# Fitting a minibinder to a Pseudomonas mendocina N-acetyltransferase

The site on this N-acetyltransferase from Pseudomonas mendocina posed a problem of mixed chemistry. Aromatic and aliphatic side chains from its helices and strands lay close to amides, acids and an arginine, so a binder had to cover greasy surface while accommodating polar neighbours. All structures and binding changes described here were computed, and none was measured in the lab.

Target sequence: MLIRPATVHDTDAILELWLQASLKAHDFIDEAFWREQLEAMRNLYLPSAEVHVCELDHEVKGFYARVGERLAALFVSPEAQGCGYGGQLLEHAKARCTPLSLTVYQRNQTSVAFYRRRGFVVIARQLDEATGQPEYLMRYDGYPPPETQTPT

Starting binder sequence: MELTEEQRRLEAEIIRLYEELRELVSRGLESPEDRRRFREVQERIDEIFRKQGFMFVAHILNNLLRRYSPEDIRRAFNMEFVAAEIFRGQ

Predicted starting complex, target first:
Amino acid sequence: MLIRPATVHDTDAILELWLQASLKAHDFIDEAFWREQLEAMRNLYLPSAEVHVCELDHEVKGFYARVGERLAALFVSPEAQGCGYGGQLLEHAKARCTPLSLTVYQRNQTSVAFYRRRGFVVIARQLDEATGQPEYLMRYDGYPPPETQTPT
Amino acid sequence: MELTEEQRRLEAEIIRLYEELRELVSRGLESPEDRRRFREVQERIDEIFRKQGFMFVAHILNNLLRRYSPEDIRRAFNMEFVAAEIFRGQ
């Protein structure tokens, strides 16, 4: 498995991952809406971010997008989940940008736990005005994470 | 996307603000006054986008892509903020 900067040759694979993740996360929104964003993703949004991919056997299995000090996206293909690629992508992002911040809905406790195990701490609670959903603002400041939460 | 009446008013405001940003860019952004106004307009657009959410942001940018080049759009908007809002909608 290799983590590297994205090139223009990765764009179609990144868009497919983004599209599949969006359709799954927002199944109440028509597929046509997401497909209509592909031109903007290619020409506006991806060029405005630092994007790295993880690749195995010449296939893109995941990516992250960083905008300034913000980790804006981190996606792993479904068949590659549970293989540690998400953690490896996150460690790569942490090494390239410190401090590194992100937002995550409070209801998404799986993602909150994922980031906490890897040294992110909640620094603020806020409301996403558009959805009305509570969020955490989380930040990694370069300090090692607490020990794994495995004690009895 | 079906806009609410408030969103239609906000869309019209953003189009006017975007046209102002394009004019400021066309003048080169060399004066401090032009640079200050540019930031003020961008901040107003960002405030509207943050409150309305990613579907509204996407609607506006797609409409602008029908009329303007990607380079024109990228020069005017705070694309770090815009991209973060779009990816956040995941």

The 90-residue binder met the target through helices 3, 4 and 5 and its C-terminal tail. Each round made substitutions in the best binder so far, called the incumbent.

## 1. Met79→His

Against the incumbent, Met79→His was predicted to leave a poorer binder. In helix 5, the methionine had rested on the target's Leu44 and Tyr45. Histidine left both and hydrogen-bonded to the target's Ser48 instead. That polar contact apparently did not repay the lost hydrophobic cover, and methionine stayed.

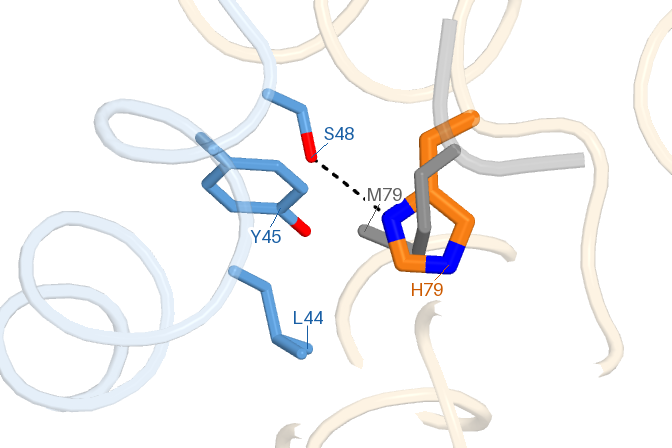
Met79→His beside the target's Leu44, Tyr45 and Ser48, with the old side chain gray, the new one orange and target residues blue. Dashes in these pictures mark polar contacts in a single prediction; the text goes by what most predictions agree on, which may be fewer bonds.

## 2. Ile86→Lys

Binding was modelled for Ile86→Lys, and the result was a large loss relative to the incumbent. This helix 5 isoleucine had touched the target's Tyr45. Lysine also reached Trp18 and Met41 and hydrogen-bonded to the target's Gln37, while the binder's Asn62 lost its own bond to that glutamine. Placing a charge among nonpolar groups probably cost more than the added contacts returned.

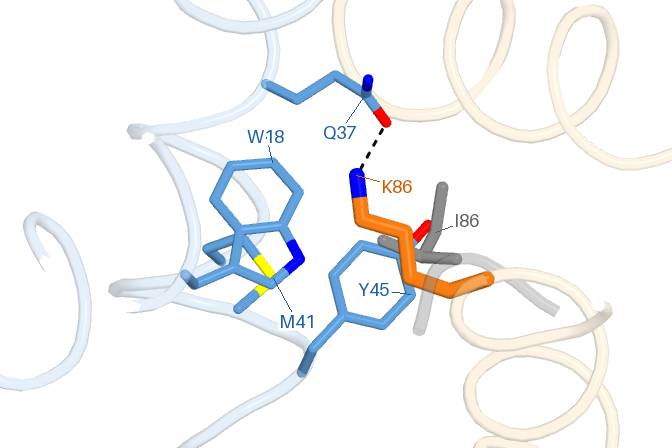
Ile86→Lys with the target's Trp18, Gln37, Met41 and Tyr45.

## 3. Leu65→Phe/Val82→Phe

For Leu65→Phe/Val82→Phe, the interface was predicted to bind far worse. The helix 3 leucine had lain across the target's Glu39, Ala40 and Leu44, whereas phenylalanine met Glu39 and Asn43. In helix 5, valine had sat against the target's Tyr45, which its replacement only grazed. The rings may have been too bulky to seat, though neither was tested alone.

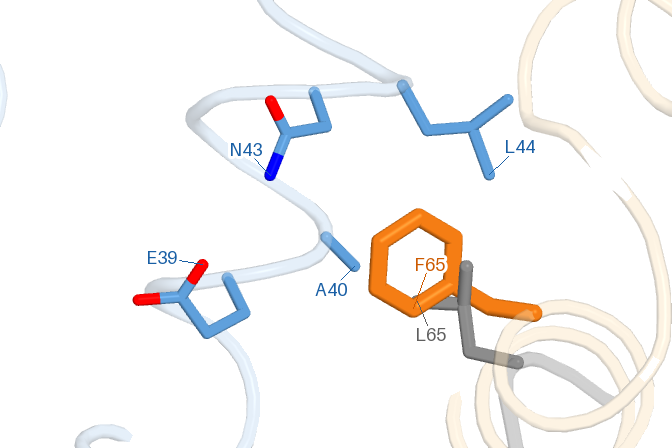
Leu65→Phe with the target's Glu39, Ala40, Asn43 and Leu44.

## 4. Glu80→His/Ala83→Trp

Glu80→His/Ala83→Trp was predicted to leave the binder about level with the incumbent. In helix 5, His80 kept the glutamate's contact with the target's Val67 and added Arg70. Alanine had touched only the target's Tyr45, but tryptophan also spread over Leu46, Ala49, Ala65, Val67 and Ala72, hydrogen-bonding to Ser48 and the Tyr45 backbone.

Meanwhile, the binder's Met79 lost Tyr45 and its Phe87 lost Ala65, so the indole may partly have displaced existing packing. The pair was not retained.

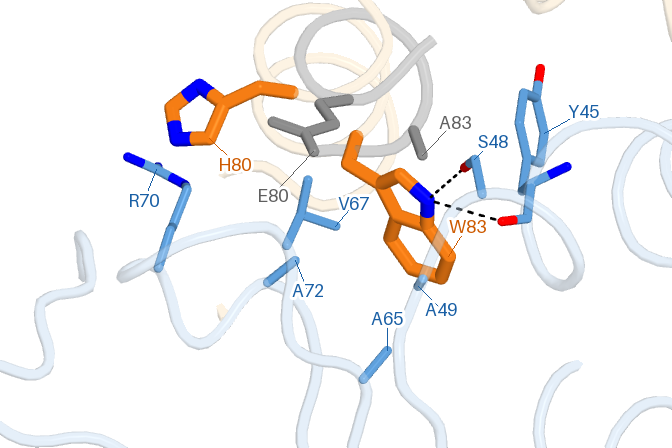
Glu80→His/Ala83→Trp with the target's Tyr45, Ser48, Ala49, Ala65, Val67, Arg70 and Ala72.

## 5. Phe54→Val/Pro70→Arg

When binding was computed for Phe54→Val/Pro70→Arg, the result was a large loss. The helix 3 phenylalanine had nestled among the target's His26, Phe33 and Trp34, and valine scarcely reached Phe33. In helix 4, arginine touched the target's Asn43 as proline had. Emptying the aromatic cluster seemed the likelier cause, but the pairing left that unproven.

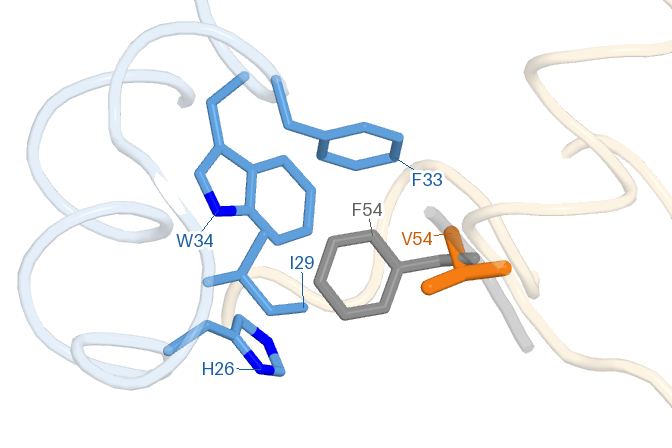
Phe54→Val with the target's His26, Ile29, Phe33 and Trp34.

## 6. Met55→His

With Met55→His, the modelled interface bound worse. The helix 3 methionine had bridged the target's Ile29 and Phe33, while histidine kept only Phe33. A flexible, nonpolar chain presumably suited this greasy patch better than a shorter polar ring.

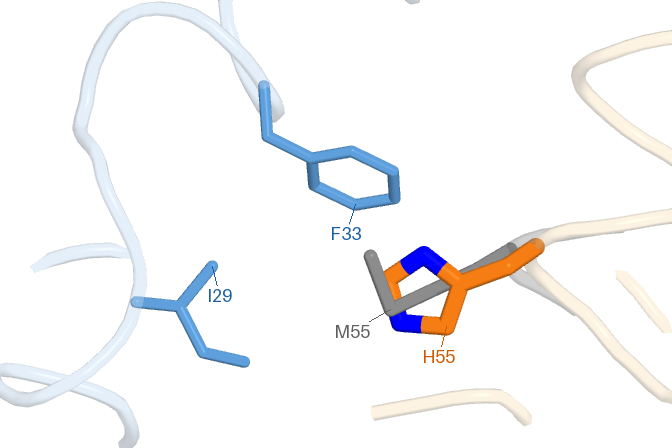
Met55→His with the target's Ile29 and Phe33.

## 7. Leu61→Tyr/Asn62→Tyr

Against the incumbent, Leu61→Tyr/Asn62→Tyr was predicted to give a much poorer binder. In helix 3, Tyr61 retained the leucine's contacts with the target's Leu44 and Tyr45. Tyr62 gave up the asparagine's hydrogen bond to the target's Gln37 and leaned on Glu36. The lost bond or crowding by two rings could have been responsible, and a new salt bridge from the binder's Arg66 to the target's Glu39 did not compensate.

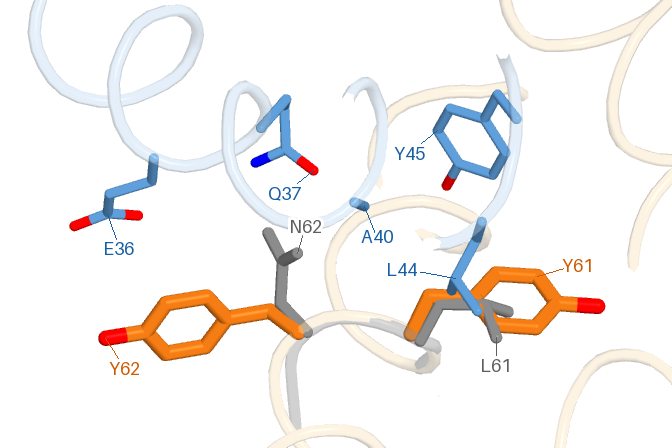
Leu61→Tyr/Asn62→Tyr with the target's Glu36, Gln37, Ala40, Leu44 and Tyr45.

## 8. Arg74→Glu/Met79→Pro

Predicted binding for Arg74→Glu/Met79→Pro showed a large loss relative to the incumbent. The helix 4 arginine had hydrogen-bonded to the backbone of the target's Asn43. Glutamate, which cannot donate to a carbonyl, bonded to Ser48 instead, although it kept contact with Leu44. Proline abandoned the methionine's hold on the target's Leu44 and Tyr45, just brushing Val67. Either change could have contributed.

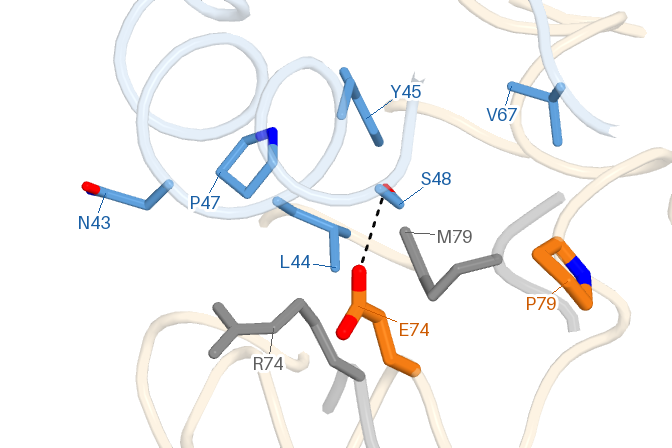
Arg74→Glu/Met79→Pro with the target's Asn43, Leu44, Tyr45, Pro47, Ser48 and Val67.

## 9. Leu65→Ile

For Leu65→Ile, the interface was expected to bind much as before. Isoleucine covered the same target residues as leucine: Glu39, Ala40 and Leu44. An aliphatic side chain of this size appeared sufficient however it branched, and leucine was kept.

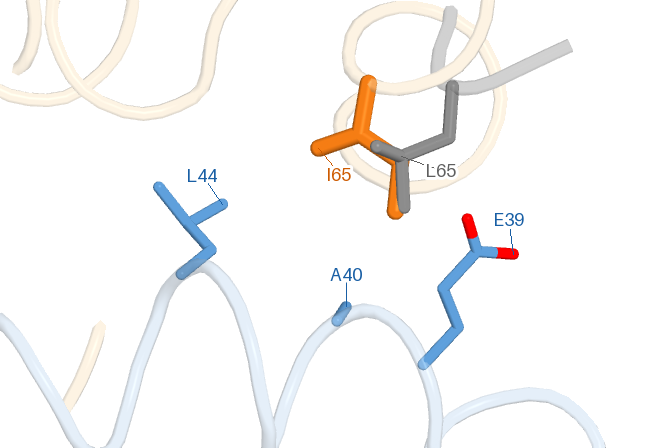
Leu65→Ile with the target's Glu39, Ala40 and Leu44.

## 10. Pro70→Val

Pro70→Val was predicted to leave the binder essentially unchanged. Valine touched the target's Asn43 just as proline had, suggesting that this contact did not require the proline ring. That tolerance pointed further toward Phe54→Val in round 5, without clearing the arginine. Proline remained.

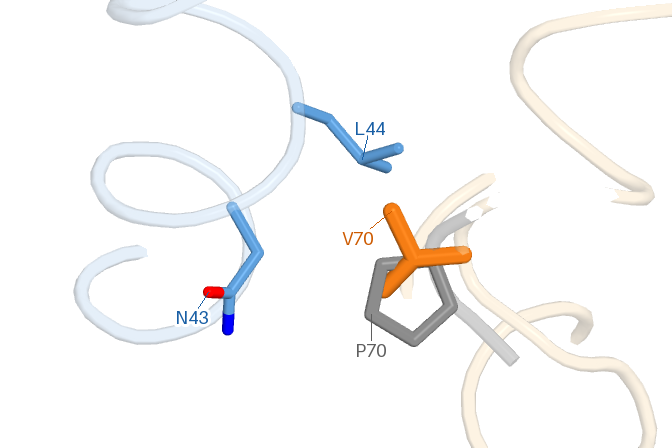
Pro70→Val with the target's Asn43 and Leu44.

## 11. Asn62→Asp/Ile86→Leu

Binding was modelled for Asn62→Asp/Ile86→Leu, and the result was a loss. Aspartate preserved the hydrogen bond to the target's Gln37. Leucine still touched the target's Tyr45 and added a backbone hydrogen bond to Trp18, although the binder's Phe87 lost contact with that tryptophan. The contacts did not clearly explain the decline. One possibility was that aspartate brought unwelcome charge near the target's Glu36.

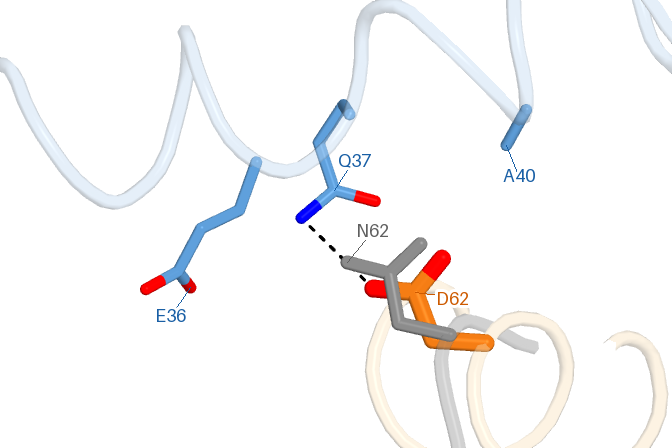
Asn62→Asp with the target's Glu36, Gln37 and Ala40.

## 12. Ala12→Glu/Gly89→Gln

For Ala12→Glu/Gly89→Gln, the interface was predicted to bind better. Position 12, in helix 1, made no steady target contact before or after. In the tail, glycine had offered only a backbone hydrogen bond to the target's His26. Glutamine instead lay along the target's strand at Ala73 and Leu74, hydrogen-bonding to the Leu74 backbone and to Tyr115.

An amide can both donate and accept hydrogen bonds, which suits exposed backbone and a tyrosine hydroxyl. Anchoring the tail was thus the likelier source of the gain, though it was not isolated. Both substitutions entered the new incumbent.

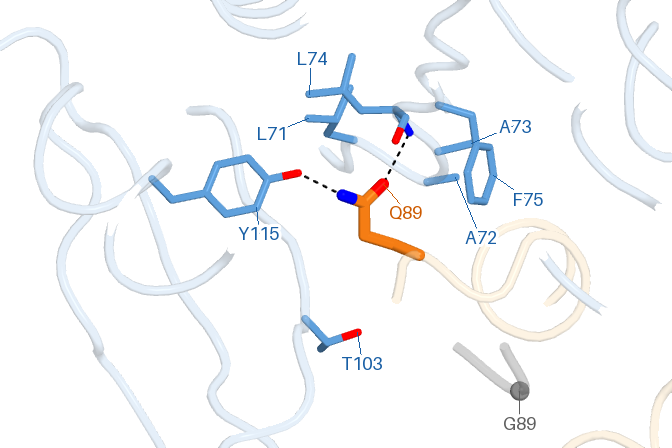
Gly89→Gln, with the old binder laid onto the new pose, beside the target's Ala72, Ala73, Leu74, Phe75 and Tyr115.

## 13. Ala84→Trp/Phe87→Val

Against the new incumbent, Ala84→Trp/Phe87→Val was predicted to leave a poorer binder. In helix 5, tryptophan extended the alanine's contacts with the target's Arg70 and Ala72 to Ala49 and Val67. Phenylalanine had filled a pocket formed by the target's Met41, Tyr45, Leu46, Ala65, Ala72 and Ala73. Valine reached only the first two, and the backbone hydrogen bond to the target's Trp18 disappeared. An underfilled pocket was a plausible cause, although the tryptophan may have shared the blame.

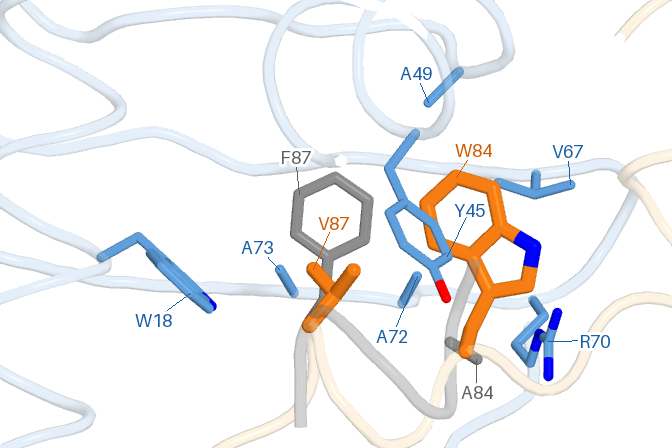
Ala84→Trp/Phe87→Val with the target's Trp18, Tyr45, Ala49, Val67, Arg70, Ala72 and Ala73.

## 14. Ala84→Thr

Computed binding for Ala84→Thr was roughly at parity with the incumbent. Threonine stayed against the target's Arg70 but lost Ala72. The position seemed to tolerate a small polar group without profiting from it, so alanine was retained.

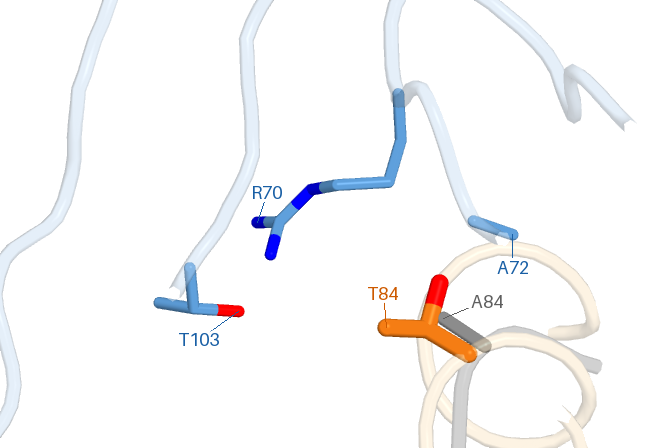
Ala84→Thr with the target's Arg70, Ala72 and Thr103.

## 15. Arg74→Lys/Glu80→Met

With Arg74→Lys/Glu80→Met, the predicted interface bound far worse. Lysine kept the positive charge and the contact with the target's Leu44, but lost Ser48 and the hydrogen bond to the Asn43 backbone. Glutamate had touched the target's Val67 and Arg70 and bonded to the Glu69 backbone, whereas methionine held only Val67. Charge alone apparently did not reproduce the arginine's geometry, though the two sets of losses could not be separated.

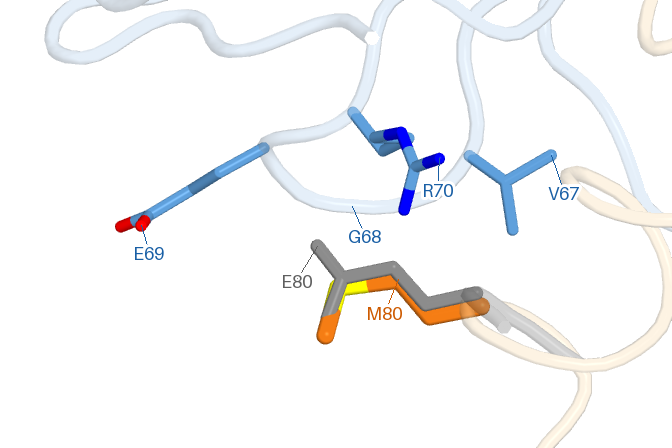
Glu80→Met with the target's Val67, Gly68, Glu69 and Arg70.

## 16. Phe87→Met

Against the incumbent, Phe87→Met was predicted to yield a better binder. Methionine touched the same six pocket residues of the target and preserved the backbone hydrogen bond to Trp18, so the contacts alone did not explain the gain. A flexible chain may have fitted more comfortably than a rigid ring while retaining the reach that valine lacked. The substitution was carried forward.

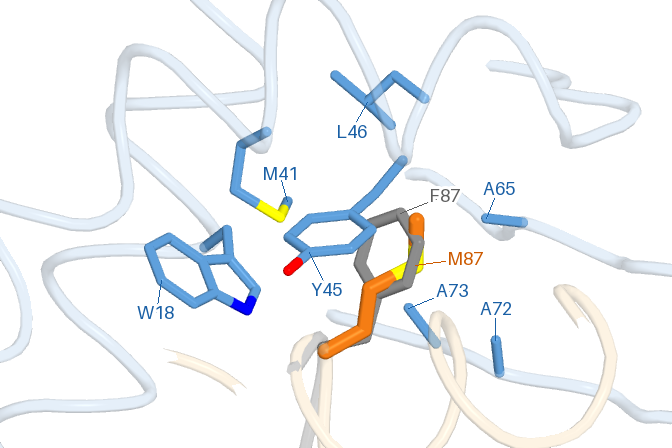
Phe87→Met with the target's Trp18, Met41, Tyr45, Leu46, Ala65, Ala72 and Ala73.

## 17. Lys51→His/Met79→Gly

Binding was modelled for Lys51→His/Met79→Gly, and the result was a large loss. Position 51, in helix 2, only skimmed the target's Glu129 with either side chain. Methionine had covered the target's Leu44, Tyr45 and Ser48, while glycine kept just a faint contact with Ser48. Stripping that cover, and perhaps loosening helix 5, was the more probable cause, in keeping with round 1.

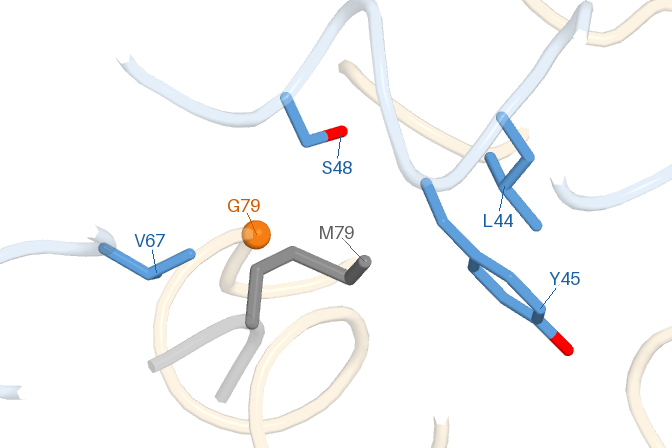
Met79→Gly with the target's Leu44, Tyr45, Ser48 and Val67.

## The resulting binder

The best design came from round 16 and carried Ala12→Glu/Phe87→Met/Gly89→Gln. It was predicted to bind far better than the starting binder, with a confidently modelled interface.

Final binder sequence: MELTEEQRRLEEEIIRLYEELRELVSRGLESPEDRRRFREVQERIDEIFRKQGFMFVAHILNNLLRRYSPEDIRRAFNMEFVAAEIMRQQ

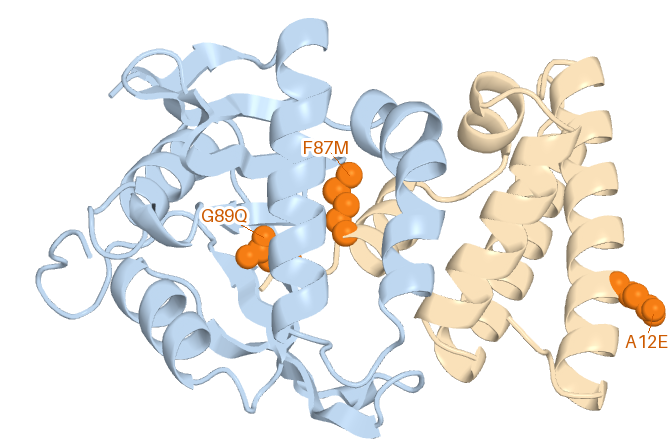
The whole final complex, with the target pale blue, the binder pale orange and side chains that differ from the start as orange spheres.

## What this target wants

The predictions favored nonpolar cover over the target's Leu44 and Tyr45, supplied by the binder's Leu61, Ile73, Met79, Ala83 and Ile86. Every replacement of Met79 accompanied a decline. Binder position 87 did best with a long, flexible hydrophobic side chain in the neighbouring pocket. Around the target's Phe33, the models preferred methionine at binder position 55 and, less certainly, an aromatic ring at 54.

The favored polar contacts joined the binder's Gln89 to the target's Leu74 backbone and Tyr115, its Arg74 to the Asn43 backbone, and its Asn62 to Gln37, although these positions were only varied in pairs. The binder's Arg88, never substituted, kept salt bridges to the target's Asp128 and Glu135 in the final model.

Modest changes were tolerated at binder positions 65, 70 and 84. The predictions argued against lysine at 86, histidine at 55 or 79, and pairs that shortened a hydrophobic anchor or put two new rings into close-fitting positions. They did not reliably reward extra contacts, so a side chain's fit and polarity were better guides than how much of the target it touched.